# Mutating a helical minibinder against a rubrerythrin domain protein

The target was a rubrerythrin diiron-binding domain-containing protein from unclassified Candidatus Omnitrophota, possibly just one domain of it: MGKISKPLSKQFKDQLLKLRQEEEVDLYVLGLHYQNDGDLNYFPIEDRRRIKAILHVLVHDTKRHAELLKRIAEYNEK

The starting design was a 93-residue minibinder: SILKRILRLLDSPEDTAAFVRRINVRKFLKALLKLIVKEPDEEVLEFVLEELGFGDYYEEFEEFKEEAGKDLSEDEIEDLIEDFVDWLEEEDD

Structure prediction before any mutation:
């Protein structure tokens, strides 16, 4: 029998938290650009719809990844 | 840096939304595999894979973890990760 339900190792948990923090920073930055059409003025007009679609996909997937990492971190959390 | 990634994607000839999703998923998987190399015991690995929907691939992830645990350079581990992500993308769609 392997080890009984032990908490995640501190090292692994710290690395999960670091990865989660990186996803949350990306989500914050992507969200700022997605919500602020003025930031799109940096790009040519013909590209702005595509850029908005790209931001939408990235915001969605980044949020999903952060939620998955949270569930993993909570597996043995006390 | 995120804006630089978006600029590169605008030059891509592929369907932008699908291409962007694939790149973002690949980035996430690579980061996860680097984390798996370092520490998870068998119970933790099994839980992680079930949460991510990769439970059917447990044996393949165990083989990856064992191979990555050998005396490999950082570059060799990165190559192993790239190969495994390529395999996963082909199998999991």
């Amino acid at each position: 029998m392997g080890k009984i339900s032990k908490p995640l190792s501190k090292q692994f948990k710290d690395q999960l938290l670091k990865l989660r923090q990186e996803e949350e920073v990306d989500l914050y930055v992507l969200g700022l650009h997605y919500q602020n059409d003025g930031d799109l003025n940096y790009f040519p007009i013909e590209d702005r719809r595509r850029i908005k679609a790209i931001l939408h996909v990235l915001v969605h997937d980044t949020k999903r990844h952060a939620e998955l990492l949270k569930r993993i971190a909570e597996y043995n959390e006390k | 840096s995120i804006l630089k990634r978006i600029l590169r994607l605008l030059d891509s000839p592929e369907d932008t939304a699908a291409f962007v999703r694939r790149i973002n998923v690949r980035k996430f998987l690579k980061a996860l595999l680097k984390l798996i190399v370092k520490e998870p015991d068998e119970e933790v690995l099994e839980f992680v894979l079930e949460e991510l929907g990769f439970g059917d691939y447990y044996e393949e992830f165990e083989e990856f973890k064992e191979e990555a645990g050998k005396d490999l350079s950082e570059d060799e581990i990165e190559d192993l990760i790239e190969d495994f992500v390529d395999w996963l993308e082909e199998e999991d769609d």

The site was mostly helical. Its hydrophobic surface included target F12, L16, L19, F43, I54, L58 and I72, interspersed with charged residues such as D26, R50, D61 and R71. All structures and outcomes here are computed predictions, untested by experiment. Mutated positions always belong to the binder.

## L to A at position 7

Changing L to A at position 7, in helix 1, was predicted to improve binding over the starting design. The original binder could not be placed reliably on the target, whereas this one docked with A7 against target F43. A methyl group probably let the helix approach the aromatic ring where leucine was too bulky. This design became the current lead.

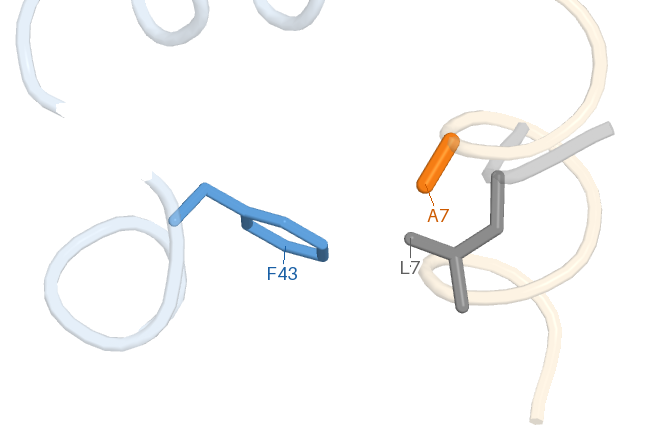
L to A at position 7 beside target F43, with the old side chain gray, the new one orange and the target blue. In every panel, a dashed line is a polar contact in that particular model; only those that persist from model to model count as bonds in the text.

## I to M at position 2, N to Y at 24, K to D at 27

These three mutations were predicted to impair binding. In the current lead, binder I2 rested on target L30, binder N24 lay against target L58, and binder K27 grazed target D26. The mutant had no dependable binding mode. Aspartate may have been repelled by target D26, or tyrosine may have crowded helix 2, but the effects could not be separated.

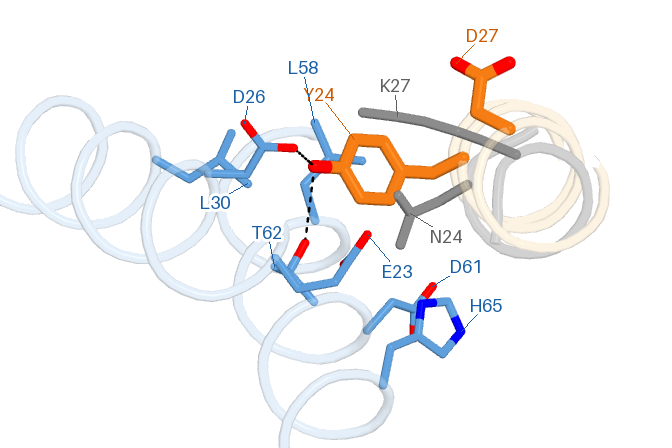
N to Y at position 24 and K to D at 27, with target residues including D26, L58 and D61.

## T to V at position 16, L to W at 32

The prediction for this helix 2 pair was impaired binding. Binder T16 had hydrogen-bonded to target R50 and touched target I54, while binder L32 only brushed target L16, L19 and L69. Afterwards, the binder's placement was uncertain. Valine lacks threonine's hydroxyl and tryptophan needs much more room than leucine, so either could have been responsible.

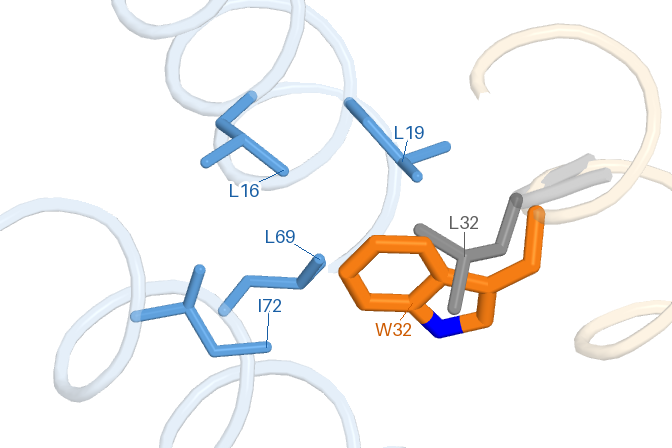
L to W at position 32, with target L16, L19, L69 and I72.

## V to L at position 20, N to Q at 24

Lengthening these two helix 2 side chains was predicted to impair binding. Binder V20 had sat against target I54 and L58, with binder N24 meeting the same L58 one turn along. With an extra carbon in each, no reliable complex emerged, which suggested that this stretch had little room to spare.

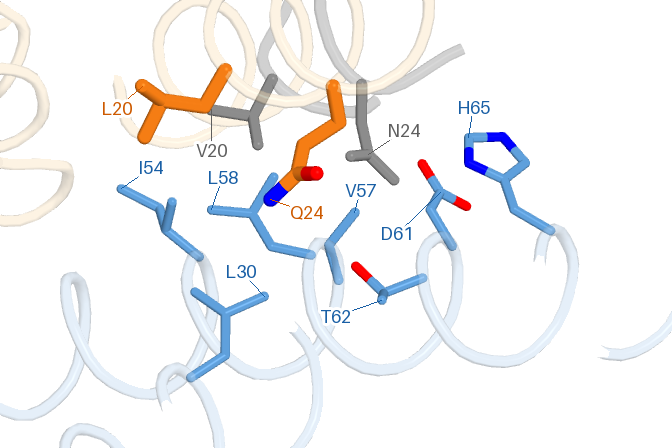
V to L at position 20 and N to Q at 24, with target residues including I54, L58 and T62.

## F to N at position 28

On its own, F to N at position 28 was predicted to impair binding. The phenylalanine had reached from helix 2 to target H65 and L69, and without it the binder no longer docked convincingly. A small polar amide presumably could not replace the ring's broad nonpolar surface.

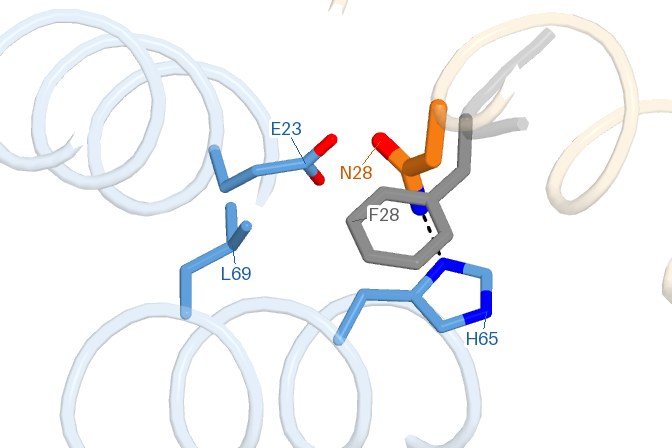
F to N at position 28, with target E23, H65 and L69.

## L to I at position 32, L to V at 35

Together, these helix 2 mutations were predicted to improve binding. Binder I32 settled against target L16, which the leucine had only skimmed. Binder V35 kept the old contacts with target F12 and Q15 but exchanged target L16 for L19, and binder I36 gained a contact with target F12. The compact, beta-branched pair may have seated this end of the helix better. Both were carried forward with A7.

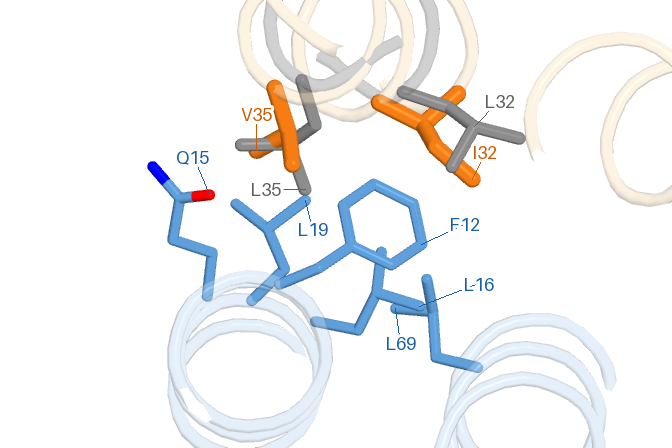
L to I at position 32 and L to V at 35, with target F12, Q15, L16, L19 and L69.

## A to V at position 31

Binding was predicted to suffer with A to V at position 31. Both residues touched target L19 from helix 2, but nearby binder F28, I32 and I36 lost contacts with target L68, L16 and F12, respectively. Binder L52 did reach target I72. The likely problem was that valine's added bulk shifted a closely fitting helix.

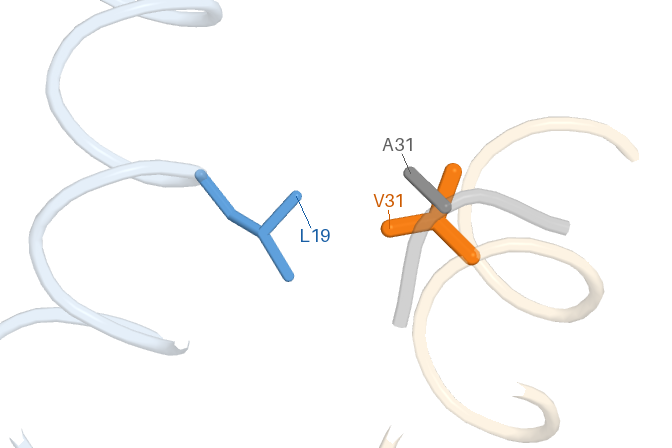
A to V at position 31, beside target L19.

## E to M at position 51

In helix 3, E to M at position 51 left predicted binding about the same. Methionine kept the glutamate's contact with target I72 but gave up its salt bridge to target R71, while binder L52 picked up target L68. Nonpolar packing may have offset the lost charge pair. The mutation was not kept.

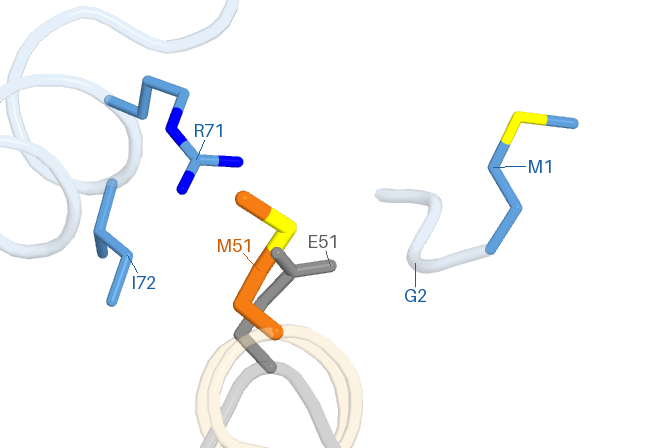
E to M at position 51, with target M1, G2, R71 and I72.

## L to Q at position 10, F to L at 47

This combination was predicted to impair binding. In helix 1, binder L10 had contacted target D47, R50 and I51, with a backbone hydrogen bond to R50, whereas glutamine hardly reached that arginine. In helix 3, binder F47 had lain against target G2, I4 and Y75, while leucine met target L68 and I72 instead.

The salt bridge from binder D41 to target K6 also disappeared, and binder R21 came near the like-charged target R64. Losing hydrophobic surface at two separate patches probably disturbed the fit more than the new contacts could repair.

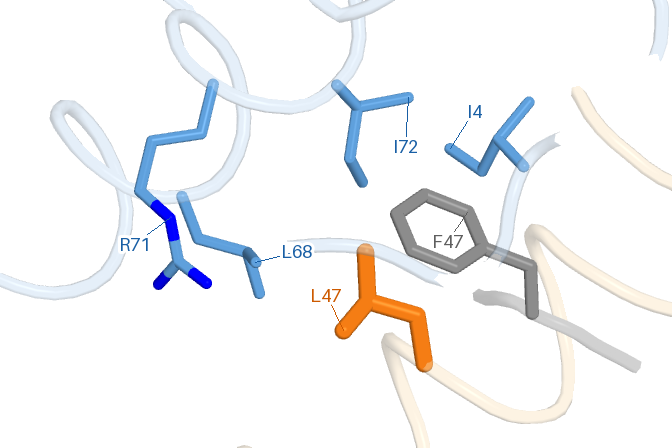
F to L at position 47, with the old binder overlaid on the new pose beside target I4, L68, R71 and I72.

## V to T at position 25, E to L at 39

Predicted binding was essentially unchanged by this pair. Binder T25 in helix 2, like the valine, made only glancing contact around target H65. In a loop, binder L39 leaned on target F12, which glutamate had just grazed. Elsewhere, target D61 gained a hydrogen bond from binder N24 but lost its salt bridge to binder R21. The gains and losses apparently cancelled, and the current lead stayed.

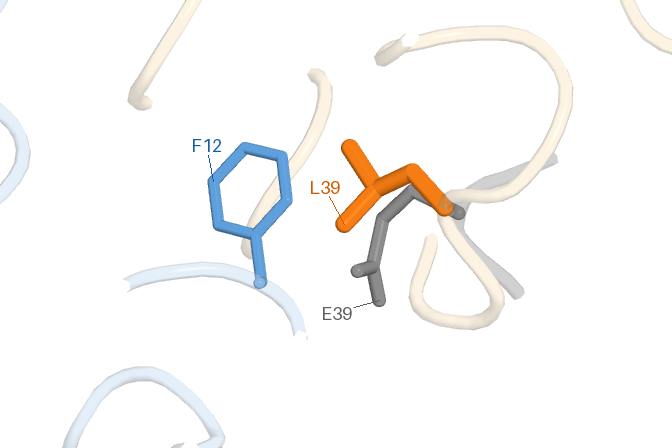
E to L at position 39, beside target F12.

## L to N at position 3, F to T at 28

These two mutations were predicted to impair binding severely. Binder L3 in helix 1 had nestled among target H33, D39, L40, F43 and L55, and binder F28 had covered target H65, L68 and L69. With polar residues at both positions, the binder had no trustworthy placement. It had probably lost two hydrophobic anchors at once.

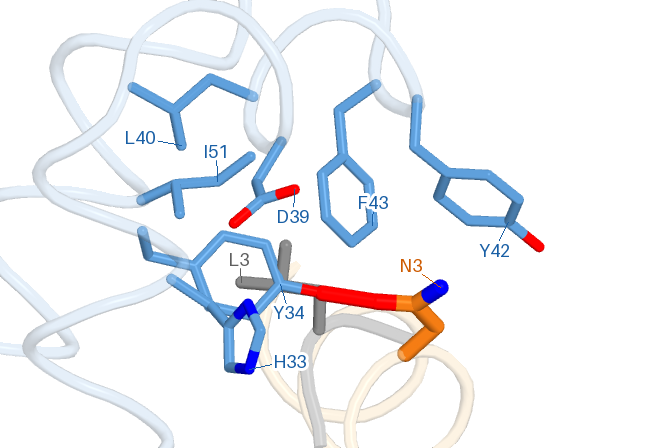
L to N at position 3, with target residues including H33, D39, L40 and F43.

## T to Y at position 16, E to M at 51

Pairing these mutations was predicted to impair binding. Binder Y16 lay against target R50 but lost threonine's hydrogen bond to it and the contact with target I54. Binder M51 again kept target I72 without the salt bridge. Since M51 alone had been neutral in the same lead, tyrosine was the likelier cause, perhaps being too large for this spot.

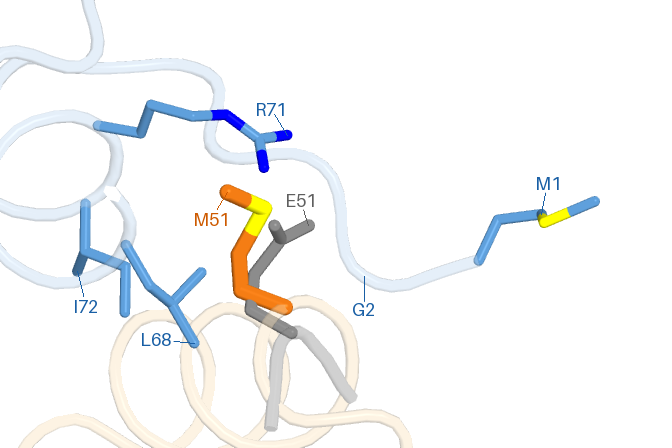
E to M at position 51, with target M1, G2, L68, R71 and I72.

## N to R at position 24, A to S at 31, I to L at 32

This helix 2 trio was predicted to impair binding greatly. Binder R24 kept its contact with target L58 and added a salt bridge to target E23 and a hydrogen bond to target T62. Binder S31 still touched target L19. However, binder L32 only skimmed target L16, binder F28 lost target L68, and binder V35 lost target L19.

The contacts did not readily explain so large a drop. Fitting an arginine into a tight interface, or placing a hydroxyl against leucine, may have cost more than the new polar bonds returned.

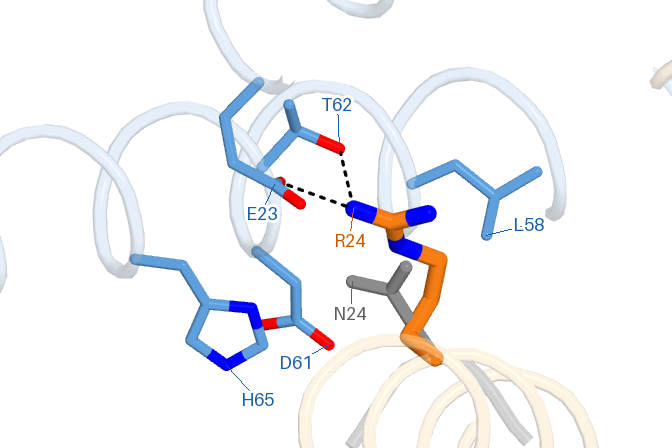
N to R at position 24, with target E23, L58, D61, T62 and H65.

## A to G at position 7, L to K at 9

Impaired binding was predicted for this helix 1 pair. Glycine lost alanine's contact with target F43, while position 9 made no consistent target contact before or after. Binder L3 also lost target D39, and binder I6 lost target L55 and L58. Glycine removes a methyl group and tends to destabilize helices, so it may have loosened this segment, although lysine could have contributed.

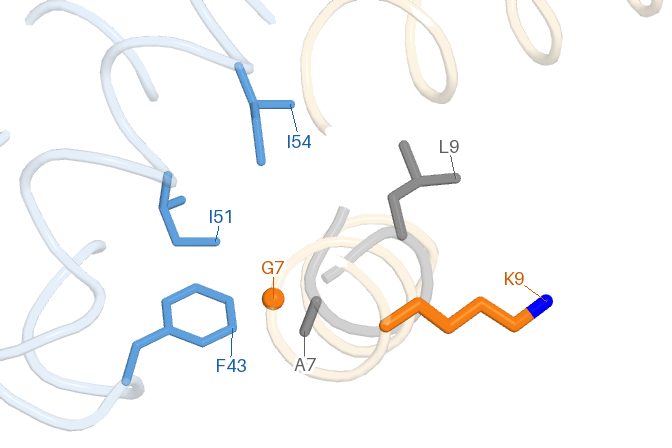
A to G at position 7 and L to K at 9, with target F43, I51 and I54.

## R to K at position 21, D to L at 92

These mutations were predicted to improve binding. In helix 2, binder K21 touched target V57 and D61 without arginine's salt bridge to the latter. Position 92, in helix 5, had no lasting target contact in either form. Binder N24 gained a hydrogen bond to target D61 and binder L52 met target L68 and I72, while binder I32 and I36 lost their packing on target L16 and F12. These mixed changes offered no clear explanation. The design became the current lead.

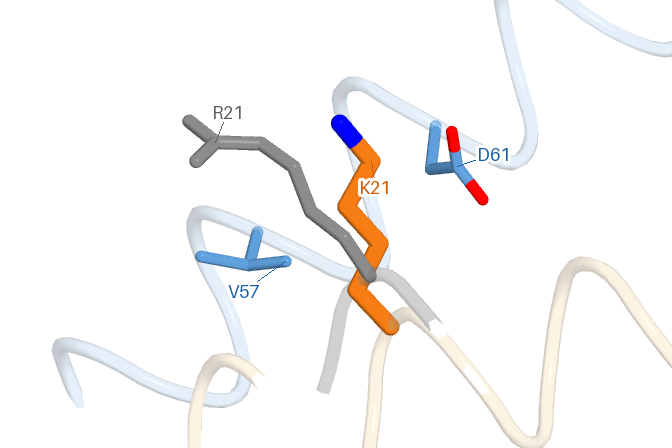
R to K at position 21, with target V57 and D61.

## L to D at position 3, E to M at 51, L to F at 52

This set was predicted to impair binding sharply. Binder D3 held none of leucine's contacts, and its neighbors let go too: binder I2 lost target L30, and binder I6 lost target I54 and L55. Binder M51 kept target I72 but lost glutamate's polar bonds to target G2 and R71, while binder F52 retained target L68 and I72. Aspartate was the main suspect, since it put a negative charge at a largely hydrophobic pocket bordered by target D39.

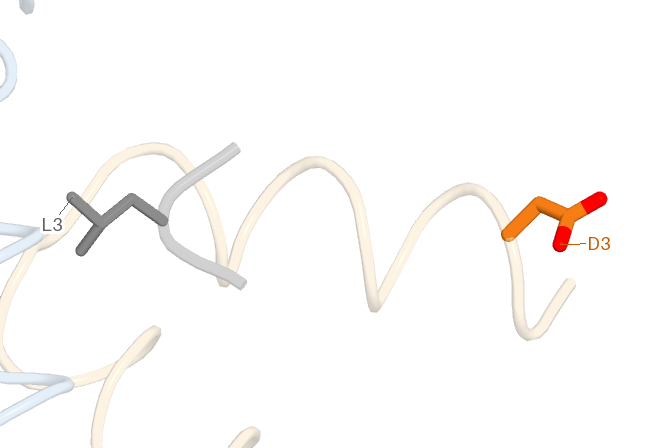
L to D at position 3, with the old binder overlaid on the new pose and no target residue near enough to show.

## T to P at position 16, E to M at 51, F to L at 54

This set was predicted to improve binding. Binder P16 kept the contact with target I54, binder M51 lay against target M1, R71 and I72 in place of glutamate's polar bonds, and loop position 54 still made no regular target contact. Binder K4, V44 and E50 gained target F43, I4 and G2, respectively, while binder I2 and K21 lost target L30 and V57.

Proline is often tolerated near a helix's start and may have steadied helix 2. Methionine alone had been neutral in an earlier lead, so no single mutation could take the credit. All three were kept.

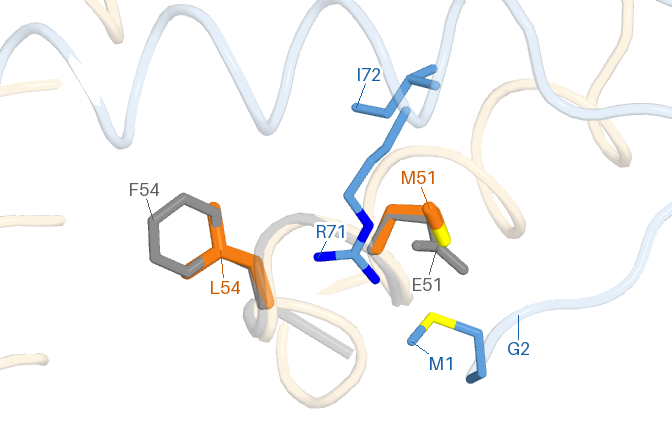
E to M at position 51 and F to L at 54, with target M1, G2, R71 and I72.

## A to P at position 17, I to L at 32

These helix 2 mutations were predicted to impair binding. Both positions touched the target only lightly before and after, 17 around target I54 and V57, and 32 around target L19 and L69. Despite some gains elsewhere, binder N24 lost a hydrogen bond to target T62 and binder V44 lost target I4. A second consecutive proline may have strained the helix, but the contacts left the cause unclear.

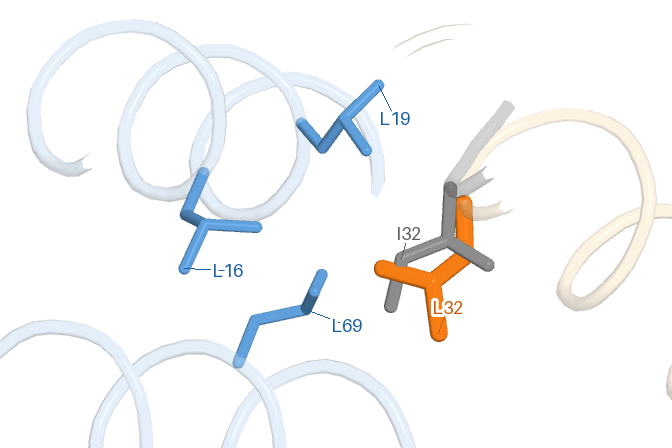
I to L at position 32, with target L16, L19 and L69.

## The resulting design and what the target favored

The best design carried A7, P16, K21, I32, V35, M51, L54 and L92. It had a confidently modelled interface and was predicted to bind far better than the start.

Its sequence was: SILKRIARLLDSPEDPAAFVKRINVRKFLKAILKVIVKEPDEEVLEFVLEMLGLGDYYEEFEEFKEEAGKDLSEDEIEDLIEDFVDWLEEELD

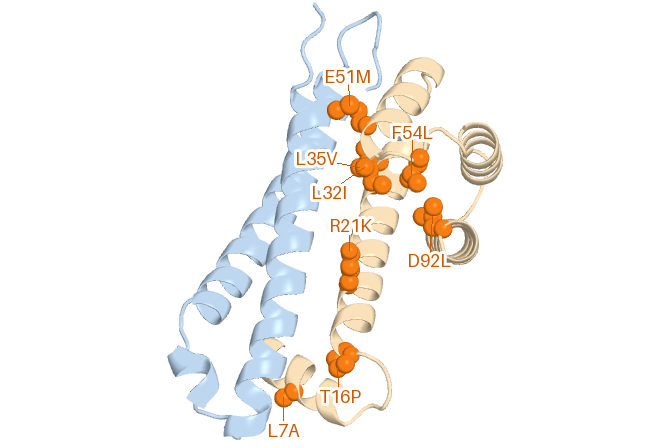
The whole final complex, with the target pale blue, the binder pale orange and the side chains changed from the start as orange spheres.

The predictions favored a broad hydrophobic face across three helices. In helix 1, binder L3 filled the pocket around target L40, F43 and L55, and binder L10 covered target I51. In helix 2, aromatic F28 met target H65 and L69, with V35 against target F12 and L19. In helix 3, binder F47 lay on target I4 and Y75, with binder M51 and L52 on target I72. Among the large hydrophobic residues, only F28 was removed in isolation.

Between these anchors, the predictions favored compact side chains. Alanine beat leucine at binder position 7 and valine at 31. Combined mutations pointed more tentatively to proline or threonine at 16, valine at 20, asparagine at 24 and isoleucine at 32. Polar partners completed the modelled interface: binder N24 hydrogen-bonded to target D61 and T62, and binder K27 and D41 formed salt bridges with target D26 and K6.

The predictions argued against polar or charged replacements for the hydrophobic anchors, and against extra bulk along the contact face of helix 2. They did not reliably reward salt bridges, so preserving the close nonpolar fit looked like the better priority.